The target was a ChsH2 C-terminal OB-fold domain-containing protein from Pseudomonadota.

Target sequence: MIEKPDYPQPFEDEDNAAFLAGWREGKLLLQRSREGGPAFFYPRPICPYTGSTDLIWTEASGRGEIVSFSLITRPNHPSFNEEVPIILAEIALEEGASLLGRVITADPAAVKSKAKVETLPLPEAARYPLPTFRIA

Starting minibinder: MSEKEKKALKKQFFDTLEMLIEDNKGDPELVDIFKRAIRFYEKNPDDLDDMIVKLRFALLITDDEEDIAYFVRQYSRRLVERLDREANQ

Here is the predicted structure of the unmutated complex.
């Protein structure tokens, strides 16, 4: 049986509620204007490209690559203590949007710029409160 | 996000950029990157709002000054690279 860490939970608000609910179901949701244009991440009420407030949620593939990363050795919550170092990476999604995400791997040498990653599948994804990736 | 939290995160973000400028004052290329990032985010409040949401996510995991500085440095480099590409198109 895999124990669930008591991770800090993100503060839910009206902008991010759908995104957080989607991730609990293993979906990485992005937004875009209904009229068209690039997808964007980091939930907000107005599209930064078109200025539209008529937004839709779309499911990303979950695939991307590492742009850069850092190793966190001094996390601020005891739930991370047995998981140090925490790999926190900027992920460029194939859809063109990017996000900050944790990378889980047994092989730290695989963590490098341009490494292919994908979101964790359920049920593993449900363990993490925010989008979390593995080396593909 | 409350307006109080948003204001605090914006302050932390700009303070981190100023710290990066001071810590790297012997490297004019890095100093230029951080100064350009400051100017960009001062003029682009929607992009700044996006940036502080990223900072908020990082703060769920770490509040270590070096971890946060690395995070801010990496996004600033990516921003300037994008701006340079757009200027050359």
């Amino acid at each position: 049986m895999i124990e669930k860490p008591d991770y800090p939970q993100p503060f839910e608000d009206e902008d991010n509620a759908a995104f957080l609910a989607g991730w609990r179901e293993g979906k990485l949701l992005l937004q875009r204007s209904r009229e068209g244009g690039p997808a964007f991440f980091y939930p907000r009420p107005i599209c930064p490209y078109t200025g539209s407030t008529d937004l839709i949620w779309t499911e990303a593939s979950g695939r991307g690559e590492i742009v850069s990363f850092s190793l966190i050795t001094r996390p601020n919550h005891p739930s991370f203590n047995e998981e140090v170092p925490i790999i926190l990476a900027e992920i460029a999604l194939e859809e063109g949007a990017s996000l900050l995400g944790r990378v889980i791997t047994a092989d730290p040498a695989a963590v490098k710029s341009k490494a292919k990653v994908e979101t964790l599948p359920l049920p593993e994804a449900a363990r993490y409160p925010l989008p979390t990736f593995r080396i593909a | 996000m409350s307006e109080k939290e948003k204001k605090a995160l914006k302050k932390q973000f700009f303070d981190t950029l100023e710290m990066l400028i001071e810590d790297n004052k012997g490297d004019p290329e890095l100093v230029d990157i951080f100064k350009r990032a400051i100017r960009f985010y001062e003029k682009n409040p929607d992009d700044l709002d996006d940036m502080i949401v990223k900072l908020r996510f990082a703060l769920l995991i770490t509040d270590d000054e070096e971890d946060i500085a690395y995070f801010v440095r990496q996004y600033s480099r990516r921003l300037v690279e994008r701006l340079d590409r757009e200027a050359n198109q």

All structures and binding effects described here were inferred by computation, not observed in experiments.

The first step put serine in place of the binder's Asp67, which lay against target Ile72, and leucine in place of Tyr75, which hydrogen-bonded to target Glu90. With both present, the predicted hold on the target stayed about level, and the starting design remained the baseline. Each new side chain only grazed its partner, suggesting that neither original contact was essential at this stage.

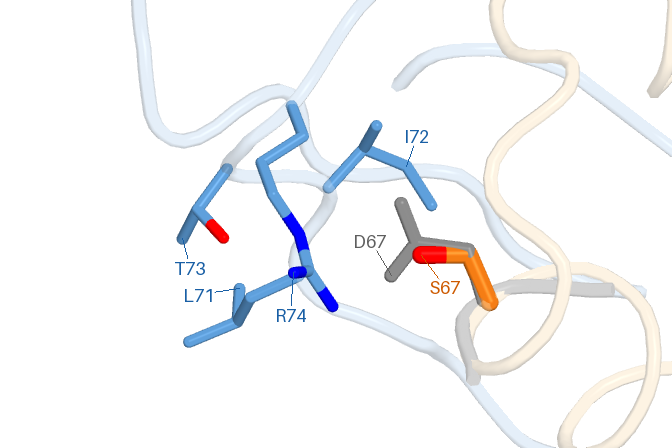
Serine (orange) in place of Asp67 (gray), with target residues Leu71 to Arg74 in blue. Only one of the repeated predictions is pictured each time, with dashes for its possible hydrogen bonds; the description keeps to bonds found in a majority of the models.

Next came phenylalanine in place of Ile61, which sat among target Ile72, Phe80, Ile86 and Leu88, and threonine in place of Asp63, beside target Asn76. As modeled, the pair appeared to leave binding unaffected and was not kept. Phe61 lost Ile72 but retained the other hydrophobic partners and a backbone hydrogen bond with Asn76, which Thr63 also touched.

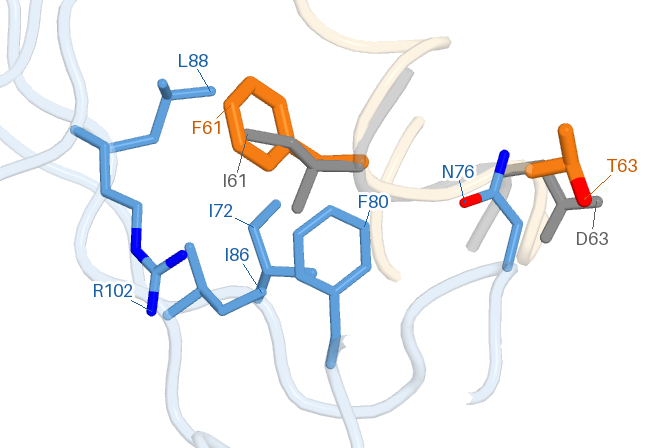
Phenylalanine in place of Ile61 and threonine in place of Asp63, near target Asn76, Phe80, Ile86 and Leu88.

Tyrosine in place of Thr62, a loop residue touching target Ile72, was paired with asparagine in place of Tyr70, which met target Ser70 and the Phe69 backbone. This variant was predicted to be a worse binder than the baseline. It could not be placed reliably on the target, and neither mutation could be singled out.

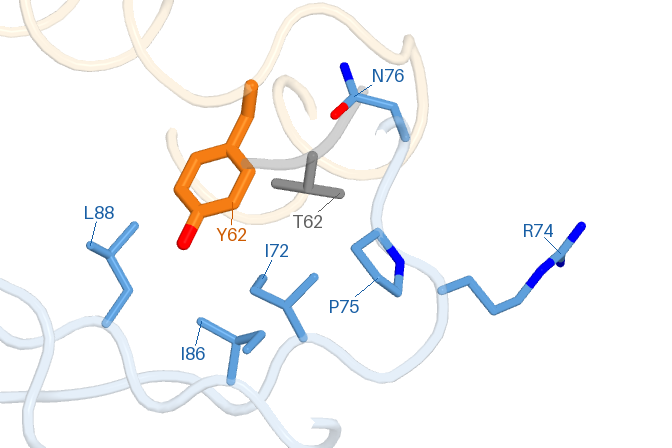
Tyrosine in place of Thr62, near target Ile72, Arg74 and Asn76.

Threonine in place of Asp64 altered a loop residue that formed a salt bridge with target Arg74. Relative to the baseline, the computed interaction was neither stronger nor weaker, and the mutation was dropped. Thr64 still touched Arg74, while binder Glu66 took up a salt bridge to it, perhaps compensating.

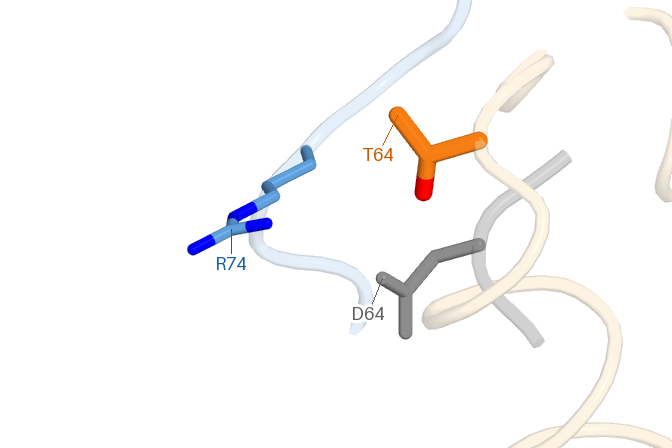
Threonine in place of Asp64, beside target Arg74.

Lysine in place of Leu60 brought a charge to helix 3, where leucine had rested on target Pro8 and Leu130. In this variant, the predicted hold was weaker than the baseline's. No dependable bound arrangement emerged, so contacts could not explain why.

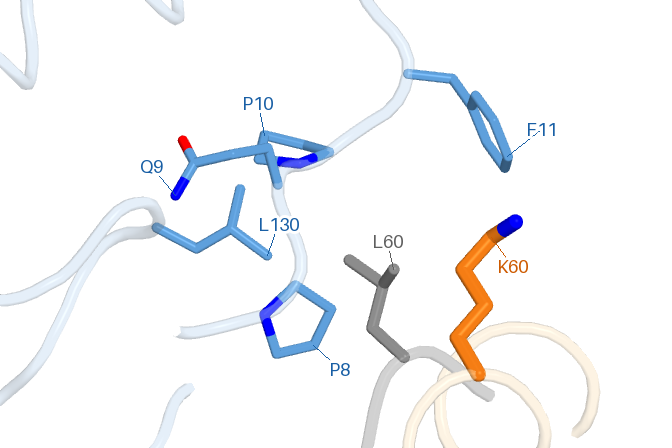
Lysine in place of Leu60, near target Pro8, Pro10 and Leu130.

Also on helix 3, glutamine in place of Phe57 removed a ring lying against target Phe41, Tyr42 and Leu130. With glutamine present, the predicted hold tightened greatly, and this variant became the baseline. Gln57 touched target Leu100 and Leu130 and hydrogen-bonded to the Leu100 backbone, while binder Asp67 gained a bond to the backbone of target Thr73. The slimmer, polar side chain may have let the binder settle more favorably.

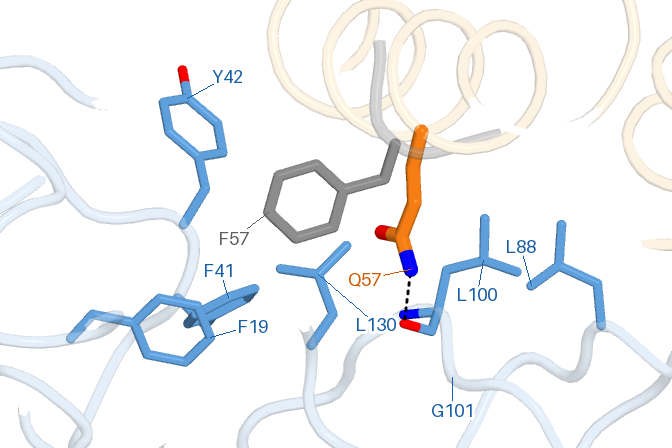
Glutamine in place of Phe57, among target Phe41, Tyr42, Leu100 and Leu130.

The following step combined glutamate in place of Leu60, by then against target Pro8, Gln9 and Pro10, with tyrosine in place of Gln74, which bonded to the backbone of target Phe69. In the model, the pair appeared to impair binding severely. Glu60 reached target Pro10 and Phe11, and Tyr74 touched target Ser68 without the old hydrogen bond. That loss, or an acid beside nonpolar rings, may have been responsible.

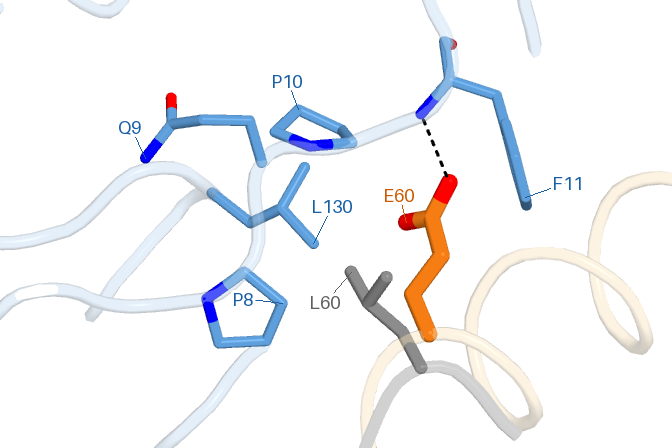
Glutamate in place of Leu60, alongside target Pro8 to Phe11.

Aspartate in place of Glu66, salt-bridged to target Arg74, came with tyrosine in place of Arg78, which touched target Ser68. The variant was predicted to be a better binder than the baseline, and both mutations were carried forward. Asp66 made no lasting contact, whereas Tyr78 covered target Val67 and Ser68. Along helix 4, Phe71 reached target Leu88 and Gln74 added a hydrogen bond to Ser68. Better seating of this helix was a plausible cause, though neither mutation was tested alone.

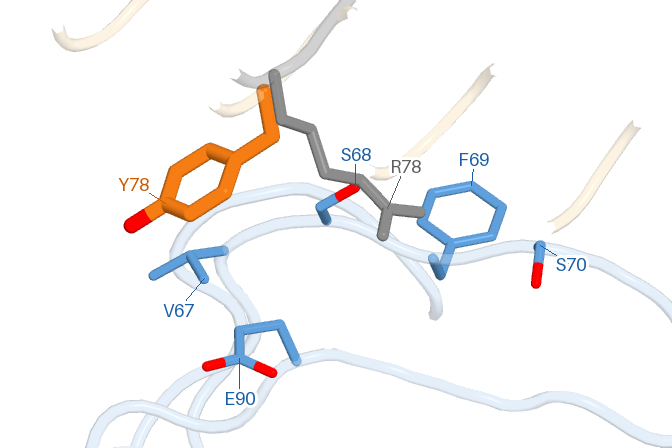
Tyrosine in place of Arg78, near target Val67, Ser68 and Phe69.

Histidine in place of Thr62 changed a residue that touched target Ile72 and by then bonded to the Arg74 backbone. Relative to the baseline, it made the predicted interaction much weaker. The bound arrangement was uncertain, as it had been with tyrosine here, so the loop may have lacked room for a ring.

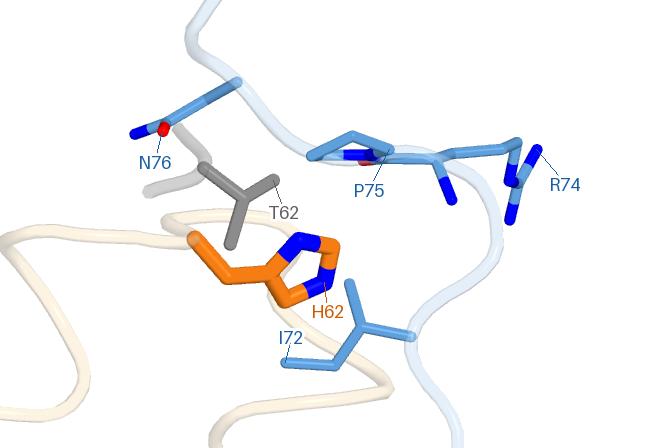
Histidine in place of Thr62, near target Ile72, Arg74 and Pro75.

Tyrosine in place of Ile61 put a ring in the hydrophobic patch of target Ile72, Phe80, Ile86 and Leu88. In this variant, the computed hold was essentially unchanged, and isoleucine stayed. Tyr61 preserved those contacts and the backbone bond with target Asn76. As with phenylalanine, the patch seemed to accept extra bulk without rewarding it.

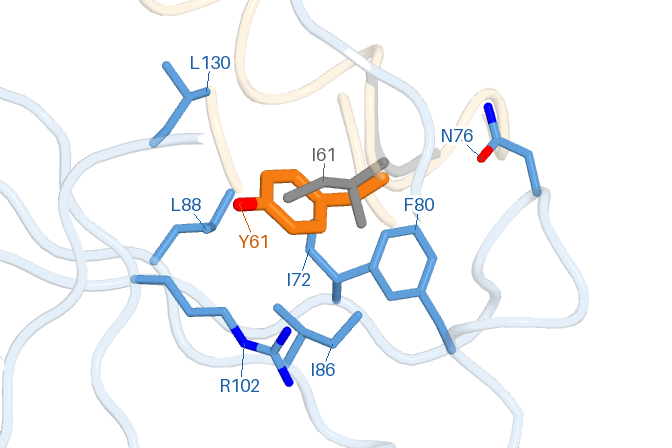
Tyrosine in place of Ile61, among target Ile72, Phe80, Ile86 and Leu88.

Phenylalanine in place of Gln57, whose only remaining partner was target Leu100, restored the starting residue. With the ring back, the predicted hold stayed level, and the baseline kept glutamine. Phe57 now lay against target Leu88, Leu100, Gly101 and Leu130, no longer Phe41 and Tyr42. Glutamine's earlier advantage therefore seemed to depend on the rest of the binder.

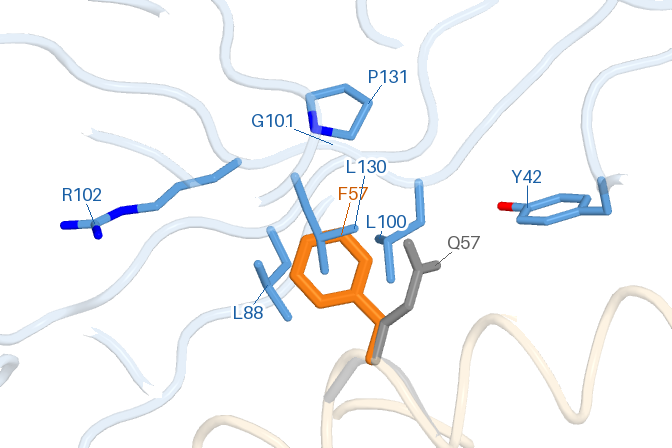
Phenylalanine in place of Gln57, near target Leu88, Leu100 and Leu130.

Another step joined serine in place of Lys54 with tyrosine in place of Asp67. Lys54 had touched target Tyr42 and Leu100 and salt-bridged to Glu90, while Asp67 had hydrogen-bonded to target Thr73 and Arg74. Modeled together, the mutations appeared to impair binding sharply. No trustworthy placement was found, although losing either set of polar contacts could have mattered.

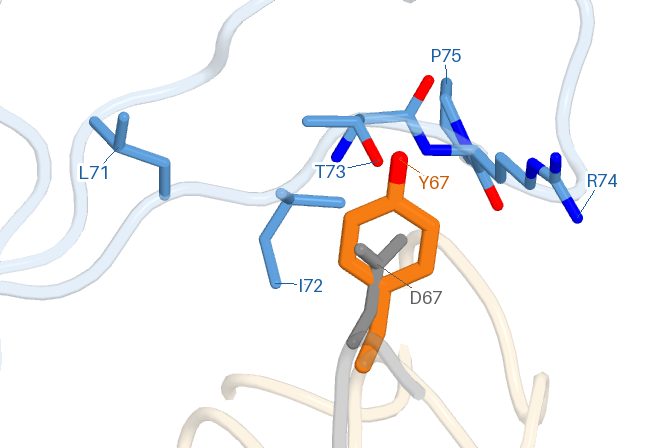
Tyrosine in place of Asp67, overlaid on the earlier design's pose near target Thr73 and Arg74.

Alanine in place of Lys54 and lysine in place of Tyr75 changed two residues that both contacted target Glu90 and Leu100. The variant was a worse predicted binder than the baseline. Lys75 formed a salt bridge with Glu90, but Ala54 scarcely reached target Tyr42 or Leu100. The new charge pair apparently could not make up for the lost packing.

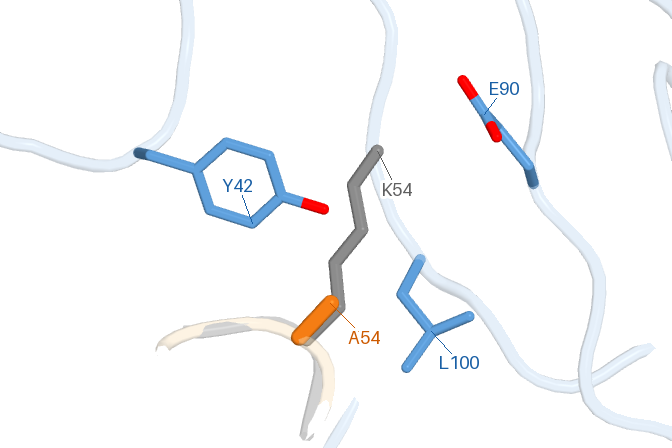
Alanine in place of Lys54, near target Tyr42, Glu90 and Leu100.

Lysine in place of Leu60, then against target Gln9 and Pro10, was tried with glutamate in place of Asp67, the partner of target Thr73 and Arg74. The modeled interaction was neither stronger nor weaker than the baseline's, and neither mutation was kept. Lys60 only brushed the target, while Glu67 preserved the hydrogen bonds, probably because it offered the same carboxylate. The contacts did not explain why lysine was tolerated this time.

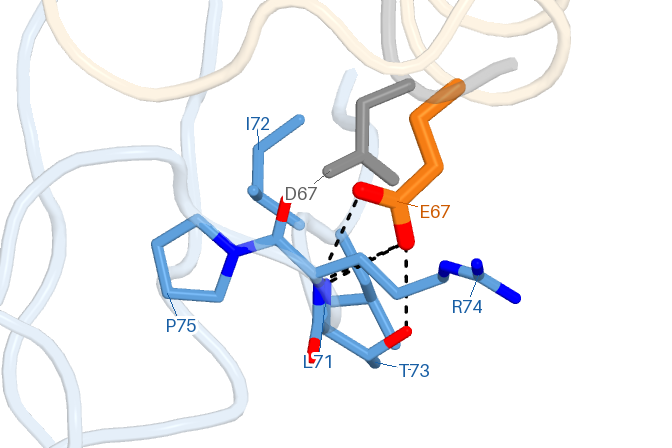
Glutamate in place of Asp67, beside target Ile72, Thr73 and Arg74.

Methionine in place of Asp67 removed the acid that bonded to the backbone of target Thr73 and Arg74. In this variant, the predicted hold was far weaker. Met67 lay against target Ile72, Thr73 and Arg74 without hydrogen bonds, likely leaving backbone groups unsatisfied. Serine had been tolerated here, but in a baseline that lacked those bonds.

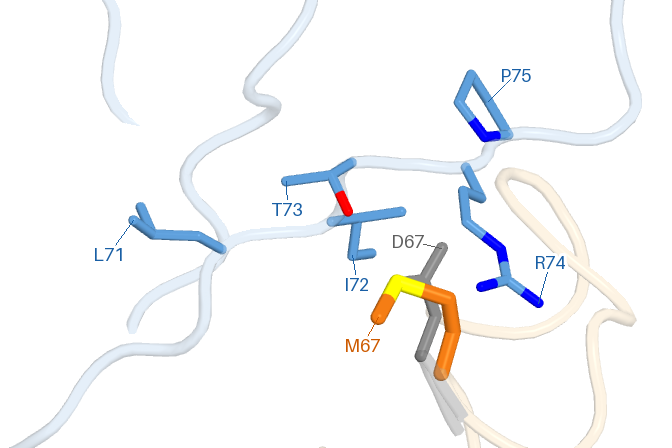
Methionine in place of Asp67, beside target Ile72, Thr73 and Arg74.

Phenylalanine in place of Leu60, next to target Gln9 and Pro10, accompanied tryptophan in place of Tyr75, next to target Glu90 and Leu100. With both present, the predicted hold loosened. Yet Phe60 added target Pro8 and Pro129, and Trp75 spread over target Ser68 to Ser70 while still bonding to Glu90. Binder Asp63 lost its packing against target Asn76, but the contacts offered no clear explanation.

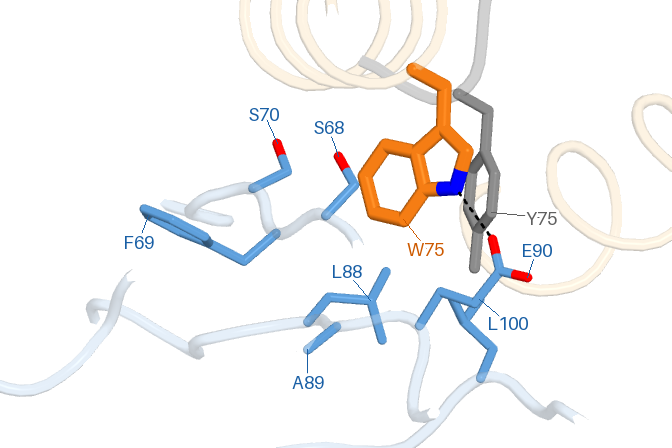
Tryptophan in place of Tyr75, near target Ser68, Ser70, Glu90 and Leu100.

The best design overall, predicted to bind far better than the start, carried glutamine in place of Phe57, aspartate in place of Glu66 and tyrosine in place of Arg78.

Final sequence: MSEKEKKALKKQFFDTLEMLIEDNKGDPELVDIFKRAIRFYEKNPDDLDDMIVKLRQALLITDDEDDIAYFVRQYSRYLVERLDREANQ

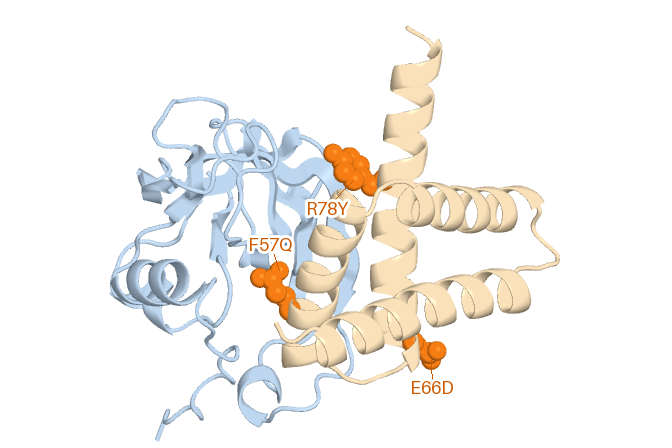
The final complex, with the target pale blue, the binder pale orange and side chains differing from the start as orange spheres.

The predictions favored a binder that combined hydrophobic packing with hydrogen bonds to the target's backbone. On helix 3, that meant isoleucine or an aromatic residue at 61 for the patch around target Phe80 and Leu88, and lysine at 54 to span target Tyr42, Leu100 and Glu90. Glutamine suited position 57, although phenylalanine matched it once Asp66 and Tyr78 were present. In the loop, they favored a small threonine at 62, while the charges at 63 and 64 were each dispensable.

On helix 4, they favored an acid at 67 for the backbone of target Thr73 and Arg74. Paired mutations gave less direct support to Tyr70, Gln74 and Tyr78 along the target's Val67 to Leu71 strand, and to Tyr75 beside target Glu90. The predictions argued against rings at 62, methionine or tyrosine at 67 and, less consistently, charge at 60. Larger side chains that merely touched more of the target brought no reliable predicted gain.